User: An exposed phenylalanine on a helix stands out at this site on CbiG, a cobalamin biosynthesis protein from Klebsiella pneumoniae.

The target is: MVAGIGCRRDTPCALLSTLLDRQLAAQRLDPLALKAIGSVSLKANEPGLRQLAHRCRVPFETFSAEALREHEHRFPASSFVRETVGVGSVSGPVAWLLSQGNLSGETLREQGVTITLGVTH

The starting 84-residue minibinder is: GYDEAEAFIRKNFPGVLDMLPPEIADLLIETMGERMKKARENPNDPKVQEEYRKSLKKMRKHYEKYKKEYEEAMKRGDESFPYN

Predicted structure:
């Protein structure tokens, strides 16, 4: 399993962990099956995401806005942000890249956090 | 940094941060902050300055369109906006 995550600046690791565990449990997935988490490159130094990856013992991968843009058409996105920032969504395109297009379940959107799961072999 | 970019957006694009999902508003603030930092650090580079100016002009155009779309969605009770 892989997870693409979007969040606000200074989102606590505890919140990220709680929401990720909830989504894995909702899909009846073992947390130990998690292989990577990722986000957009602007979040490379986001402490909560780095702490989450360390806690889960998985790599934290980031992708450029340009890389995410290539897959954005598959996901709901704000046209304003897409046209002004170059990326309209984060969690979906990141999960797509990490899983090579094998998404699992719905995107969680809660408390300023988005999480999309993908399946790896 | 982040606080300067947030203040700039609230002053120049009123209401937009409250019309967006919180995680997307944060992404906009962080992106604006990086653009402002790049422009500040390269005051004599005409390509950097032109890129910054064009990005603000593009943001203005899309802000006006988005504000209208948001207001129309609220009038019709469209709870799925802006995710659709």
């Amino acid at each position: 399993m892989v997870a693409g995550i979007g969040c606000r600046r200074d989102t606590p690791c505890a919140l990220l962990s709680t929401l990720l565990d909830r989504q894995l449990a909702a899909q009846r997935l073992d947390p130990l099956a998690l292989k990577a988490i990722g986000s957009v490159s602007l979040k490379a130094n986001e402490p909560g995401l780095r702490q989450l990856a360390h806690r889960c013992r998985v790599p934290f991968e980031t992708f450029s806005a340009e890389a995410l843009r290539e897959h954005e058409h598959r996901f709901p996105a704000s046209s304003f942000v897409r046209e002004t920032v170059g990326v309209g969504s984060v969690s979906g395109p990141v999960a797509w890249l990490l899983s090579q297009g094998n998404l699992s379940g719905e995107t969680l959107r809660e408390q300023g956090v988005t999480i999309t799961l993908g399946v790896t072999h | 940094g982040y606080d300067e970019a947030e203040a700039f957006i609230r002053k120049n694009f009123p209401g937009v941060l409250d019309m967006l999902p919180p995680e997307i508003a944060d992404l906009l603030i962080e992106t604006m902050g990086e653009r402002m930092k790049k422009a500040r650090e390269n005051p004599n580079d005409p390509k950097v300055q032109e890129e910054y100016r064009k990005s603000l002009k593009k943001m203005r155009k899309h802000y006006e369109k988005y504000k209208k779309e948001y207001e129309e969605a609220m009038k019709r009770g469209d709870e799925s906006f802006p995710y659709n």

How do they meet?

Expert: All structures and binding outcomes here are computed predictions, not measurements. That phenylalanine, target F80, nestles among binder residues including V16, L20, L28 and Y66. Elsewhere, binder D3 pairs with target R9, and binder D26 and E30 with target K43. Each binder mutant is built on and compared with the reference, the best design so far.

User: Claim: the I24E, P43K, H62Y mutant is a better predicted binder than the start. Agree or disagree?

Expert: Agree, by a wide margin, and it becomes the reference. On binder helix 2, I24 touches only target V81, whereas E24 also reaches A77 and G88 and hydrogen-bonds to the side chain and backbone of S78. Binder Y62 keeps the histidine's partners, and loop position 43 makes no lasting contact. E24 looks the likeliest contributor, but the edits come together.

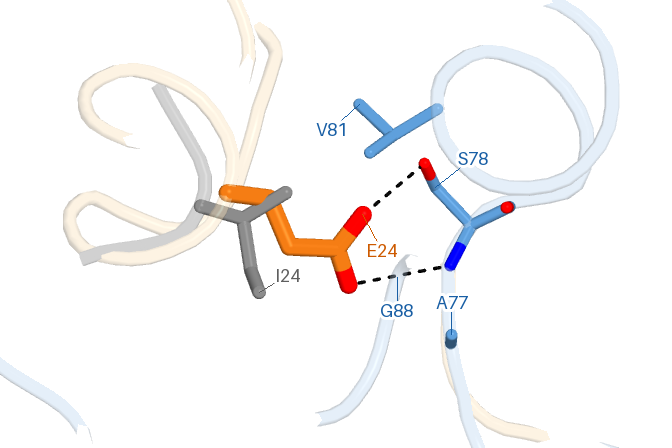
I24E beside target A77, S78, V81 and G88, with the old side chain gray, the new orange and target residues blue. Dashes in these pictures mark polar contacts in a single prediction; a bond that most other predictions lack is treated as absent in the text.

User: After E24A, is the binder predicted to attach better?

Expert: No, far less well. Alanine only grazes target V81 and loses the S78 hydrogen bonds. This lone edit shows that the glutamate matters to the modelled interface.

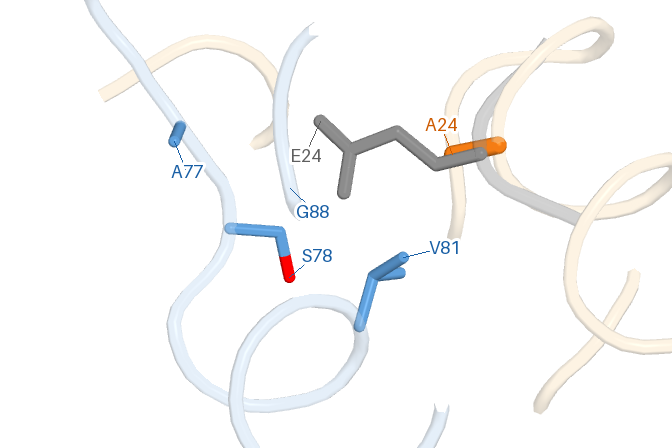
E24A beside target A77, S78, V81 and G88.

User: Which way does predicted affinity move with L20R, E24R and K58L?

Expert: Sharply downward, with no reliable placement of the binder. Arginine may suit neither the greasy target F80 and V81 nor the hydrogen-bond donors of S78, but the blame cannot be divided.

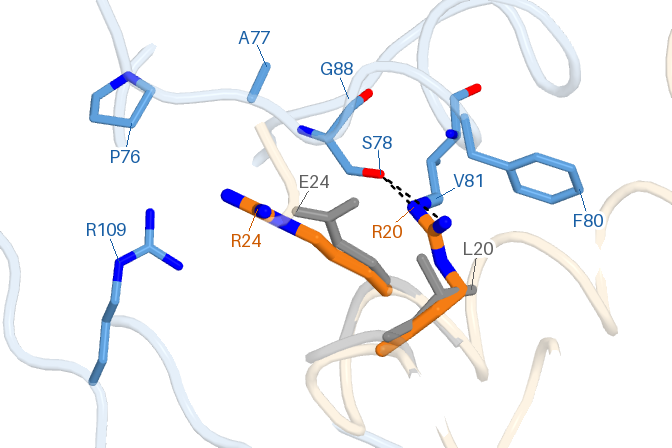
E24R and L20R near target S78, F80 and V81.

User: Does modelled binding survive P82E intact?

Expert: No, it weakens. The binder's loop proline rests against target S78, while glutamate finds no stable partner, and binder Y83 loses its hydrogen bond to target R109. Proline's rigidity may position this loop.

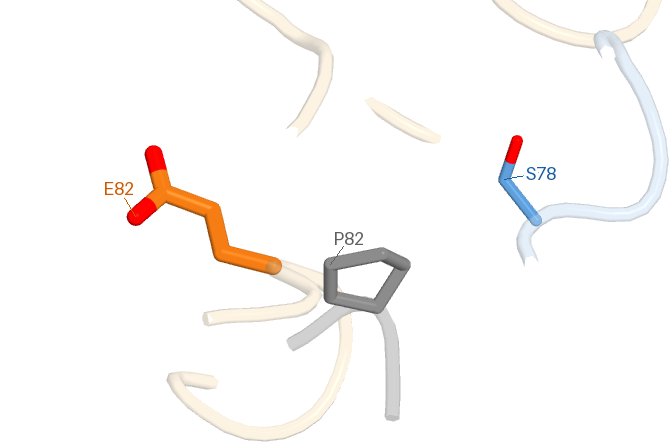
P82E beside target S78.

User: Would the L27F mutant be expected to outcompete the reference?

Expert: No, it would plausibly lose. The ring on helix 2 trades target G88 and V90 for V40, L42 and V85, and binder E24 loses target A77. The extra bulk may disturb the fit nearby.

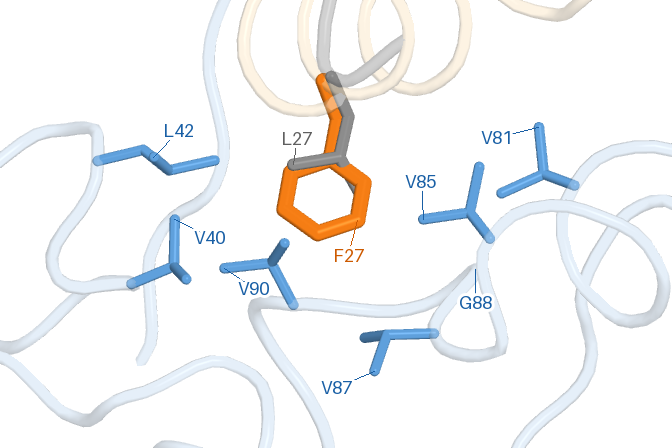
L27F among target V40, L42, V85, V87, G88 and V90.

User: Claim: E24H improves predicted binding. Agree or disagree?

Expert: Disagree; it is much worse. Histidine touches target V81 but forms no hydrogen bond to S78, suggesting that polarity alone cannot replace the carboxylate.

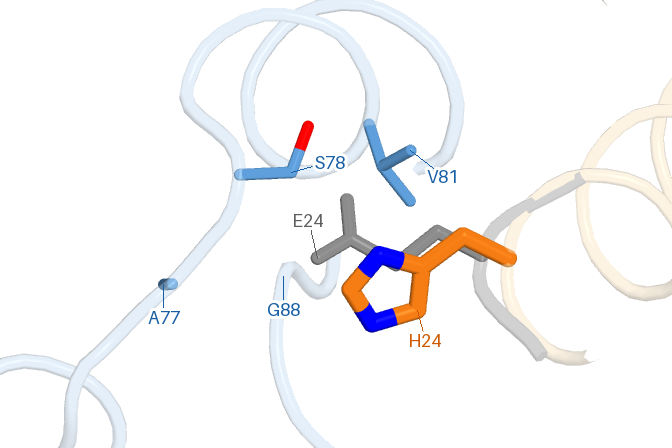
E24H beside target S78 and V81.

User: With L27A, L28Y and K58E, does the modelled binder attach better?

Expert: No, far less well, and no trustworthy arrangement emerges. The edits replace leucines facing target V90 and F80 and put an acid near target E83. Poorer packing or charge repulsion could be responsible.

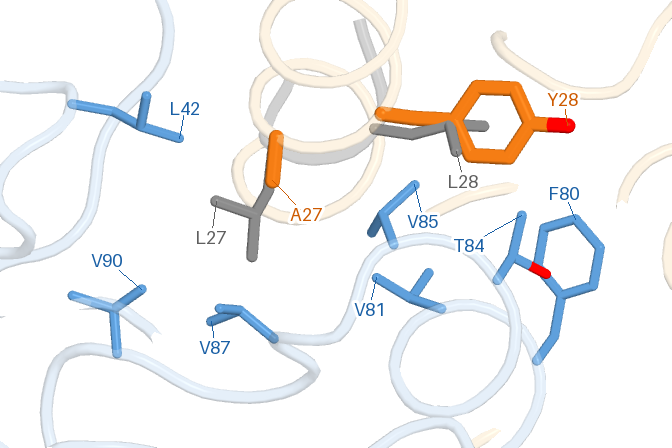
L27A and L28Y near target F80, V85, V87 and V90.

User: Where does computed affinity go with D26E?

Expert: It stays about level, so the reference keeps D26. Either acid on helix 2 pairs with target K43 and hydrogen-bonds to the R9 backbone. The extra length seems tolerated, although binder Y83 loses target R109.

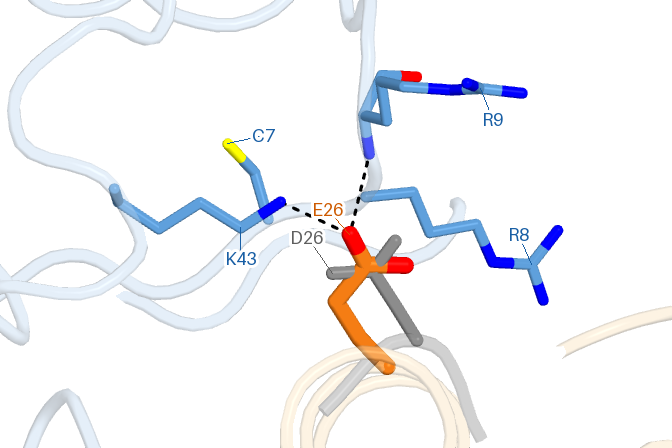
D26E beside target R8, R9 and K43.

User: Does predicted binding survive P22R, E23L and E69V intact?

Expert: No, it weakens greatly, leaving the binder's position uncertain. In the reference, binder P22 lies against target R8, binder E23 pairs with target R109, and binder E69 only brushes target S79. Adding positive charge and removing an acid near those arginines is plausibly unfavorable.

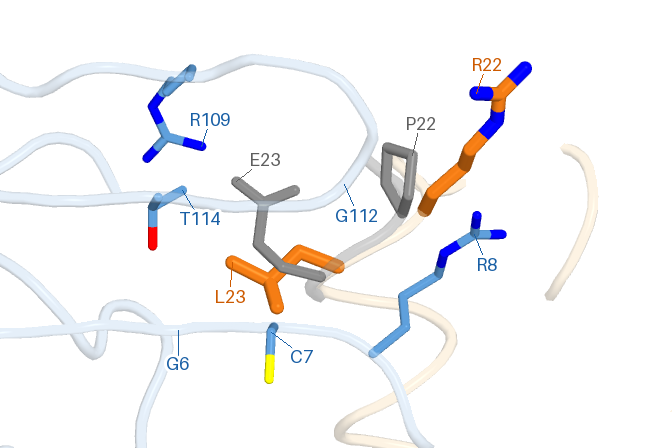
E23L and P22R near target R8, R109, G112 and T114.

User: Would the D3E mutant be expected to outcompete the reference?

Expert: Yes, plausibly, and it becomes the reference. Both acids on binder helix 1 form a salt bridge with target R9. Glutamate's reach may ease that pairing, but the contacts do not explain the gain.

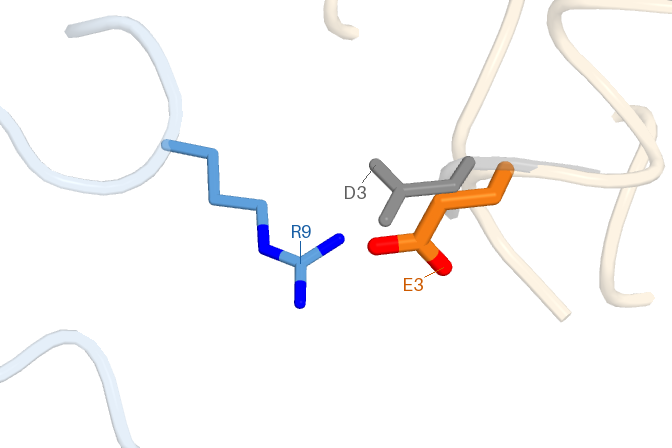
D3E beside target R9.

User: Claim: E3Q, L20W and L28Y make a better predicted binder. Agree or disagree?

Expert: Disagree; it is far worse, with no dependable bound structure. Glutamine removes the charge facing target R9, and the large rings may crowd target F80, though neither explanation is isolated.

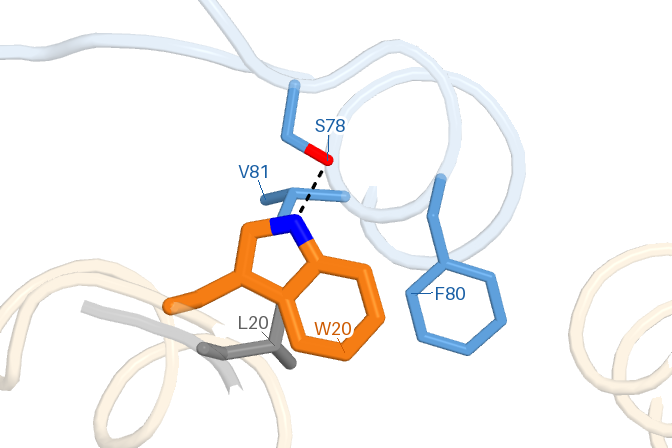
L20W beside target S78, F80 and V81.

User: After E3A, E24Q and R35F, is attachment predicted to improve?

Expert: No, it is much poorer. Binder A3 loses the salt bridge to target R9, and binder F35 the hydrogen bond to the target T84 backbone. Binder Q24 still bonds to target S78, but through the serine's side chain only. Each loss may contribute.

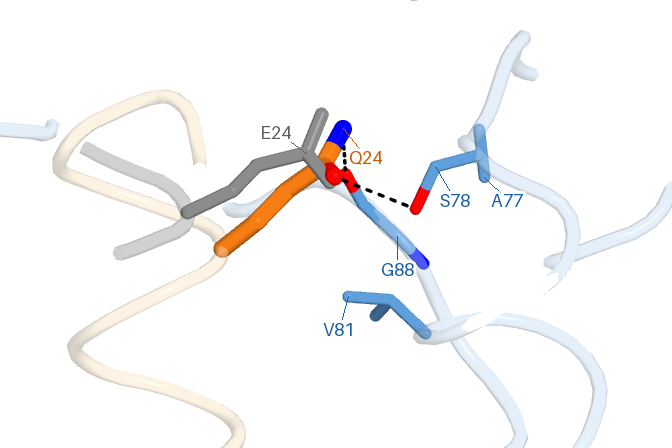
E24Q beside target S78, V81 and G88.

User: Which way does modelled affinity move with V16S, D26W and L28I?

Expert: Steeply downward. Binder S16 and I28 still touch target F80. Binder W26 spreads over target G6, C7 and V90 but gives up the K43 salt bridge and R9 backbone bond, and binder E3 loses its salt bridge too. Added packing apparently does not compensate.

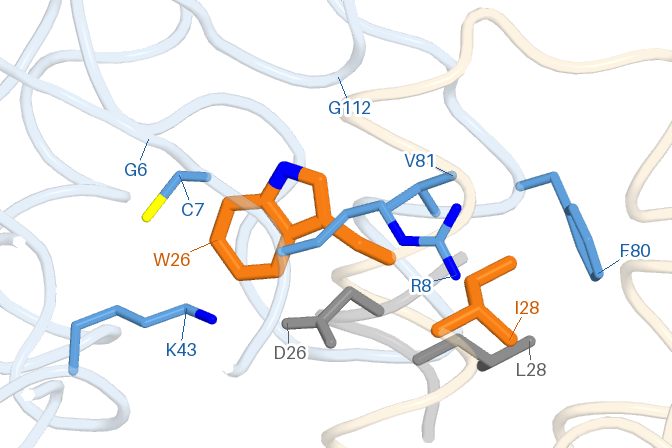
D26W and L28I near target R8, K43, F80 and V81.

User: Does computed binding survive P22Y, D26N and Y83I intact?

Expert: No, it weakens severely. Binder Y22 leaves target R8 for the stretch around R109, neutral binder N26 loses target K43, and binder I83 keeps only target P76. The interface rearranges, obscuring each edit's share.

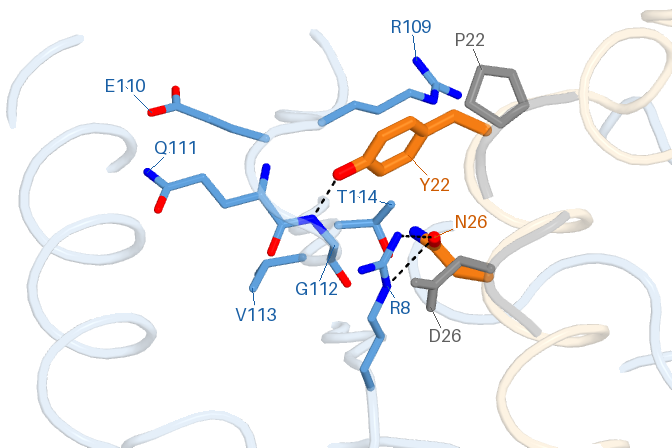
P22Y and D26N near target R8, R109 and G112, with the old binder laid onto the new pose.

User: Would the P22K, E24S, D26E mutant outcompete the reference in the predictions?

Expert: No, it would plausibly lose badly. Binder S24 misses target S78, binder K22 shifts to target R109, and binder E26 pairs with target R8 instead of K43. Since D26E alone is about neutral, suspicion falls on the other edits or the combination.

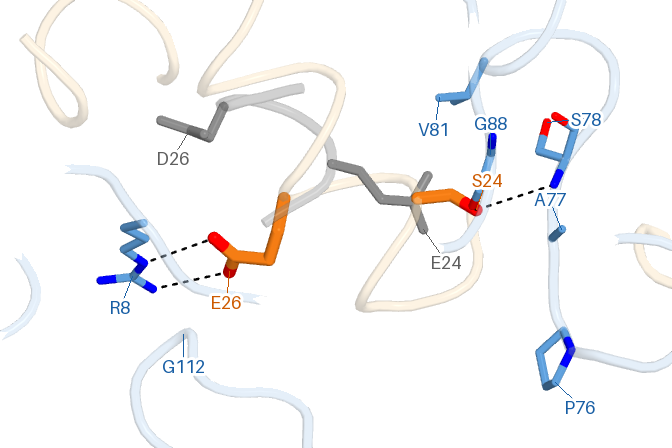
E24S and D26E near target R8, S78, V81 and G88.

User: Claim: T31E gives a better predicted binder. Agree or disagree?

Expert: Disagree; it is worse. Either side chain on helix 2 meets target V85, and a charge may sit poorly against that nonpolar surface. Binder E34 also loses target L42.

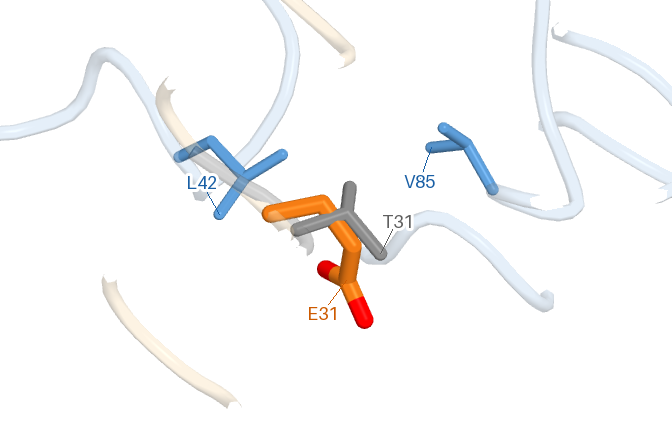
T31E beside target L42 and V85.

User: After P22I, E24Q and Y66F, is the binder predicted to attach better?

Expert: No, far less well. Binder I22 keeps the proline's partners, but binder Q24, F66 and P82 all lose touch with target S78. That shared loss is a plausible cause, though no edit is isolated.

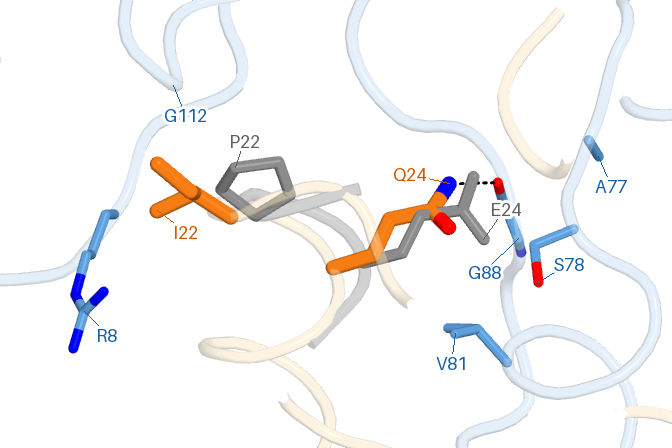
E24Q and P22I near target R8, S78, V81 and G112.

User: Which design comes out best?

Expert: The one carrying D3E, I24E, P43K and H62Y. It is predicted to bind far better than the start, with a confidently modelled interface.

Its sequence is: GYEEAEAFIRKNFPGVLDMLPPEEADLLIETMGERMKKARENKNDPKVQEEYRKSLKKMRKYYEKYKKEYEEAMKRGDESFPYN

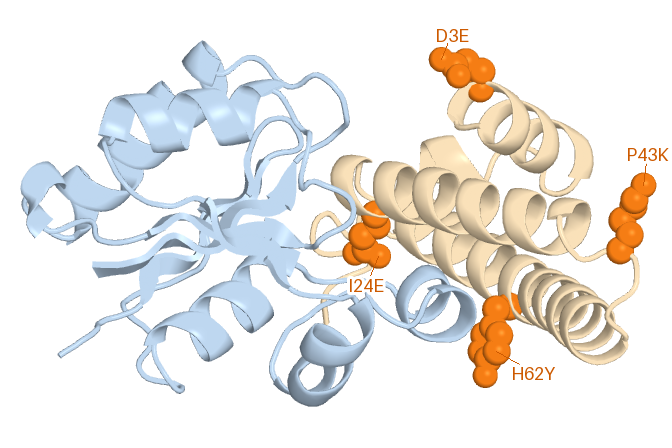
The final complex, with the target pale blue, the binder pale orange and side chains that differ from the start as orange spheres.

User: What does this target want from a binder?

Expert: The predictions most clearly favor glutamate at binder position 24, accepting hydrogen bonds from target S78. They also favor acids facing target R9 and K43: glutamate at binder position 3, either acid at 26, and the retained E30.

Around target F80, the favored design keeps the binder's nonpolar V16, L20 and L28 and aromatic Y62 and Y66, though none is varied alone. The same caution applies to binder P22, E23 and Y83. Single edits support leucine over phenylalanine at binder position 27, and threonine at 31 and proline at 82 over glutamate.

The predictions therefore discourage replacing binder E24, adding bulk at 27, or placing an acid against target V85. More tentatively, they discourage crowding target F80 or bringing positive charge toward the target's arginines.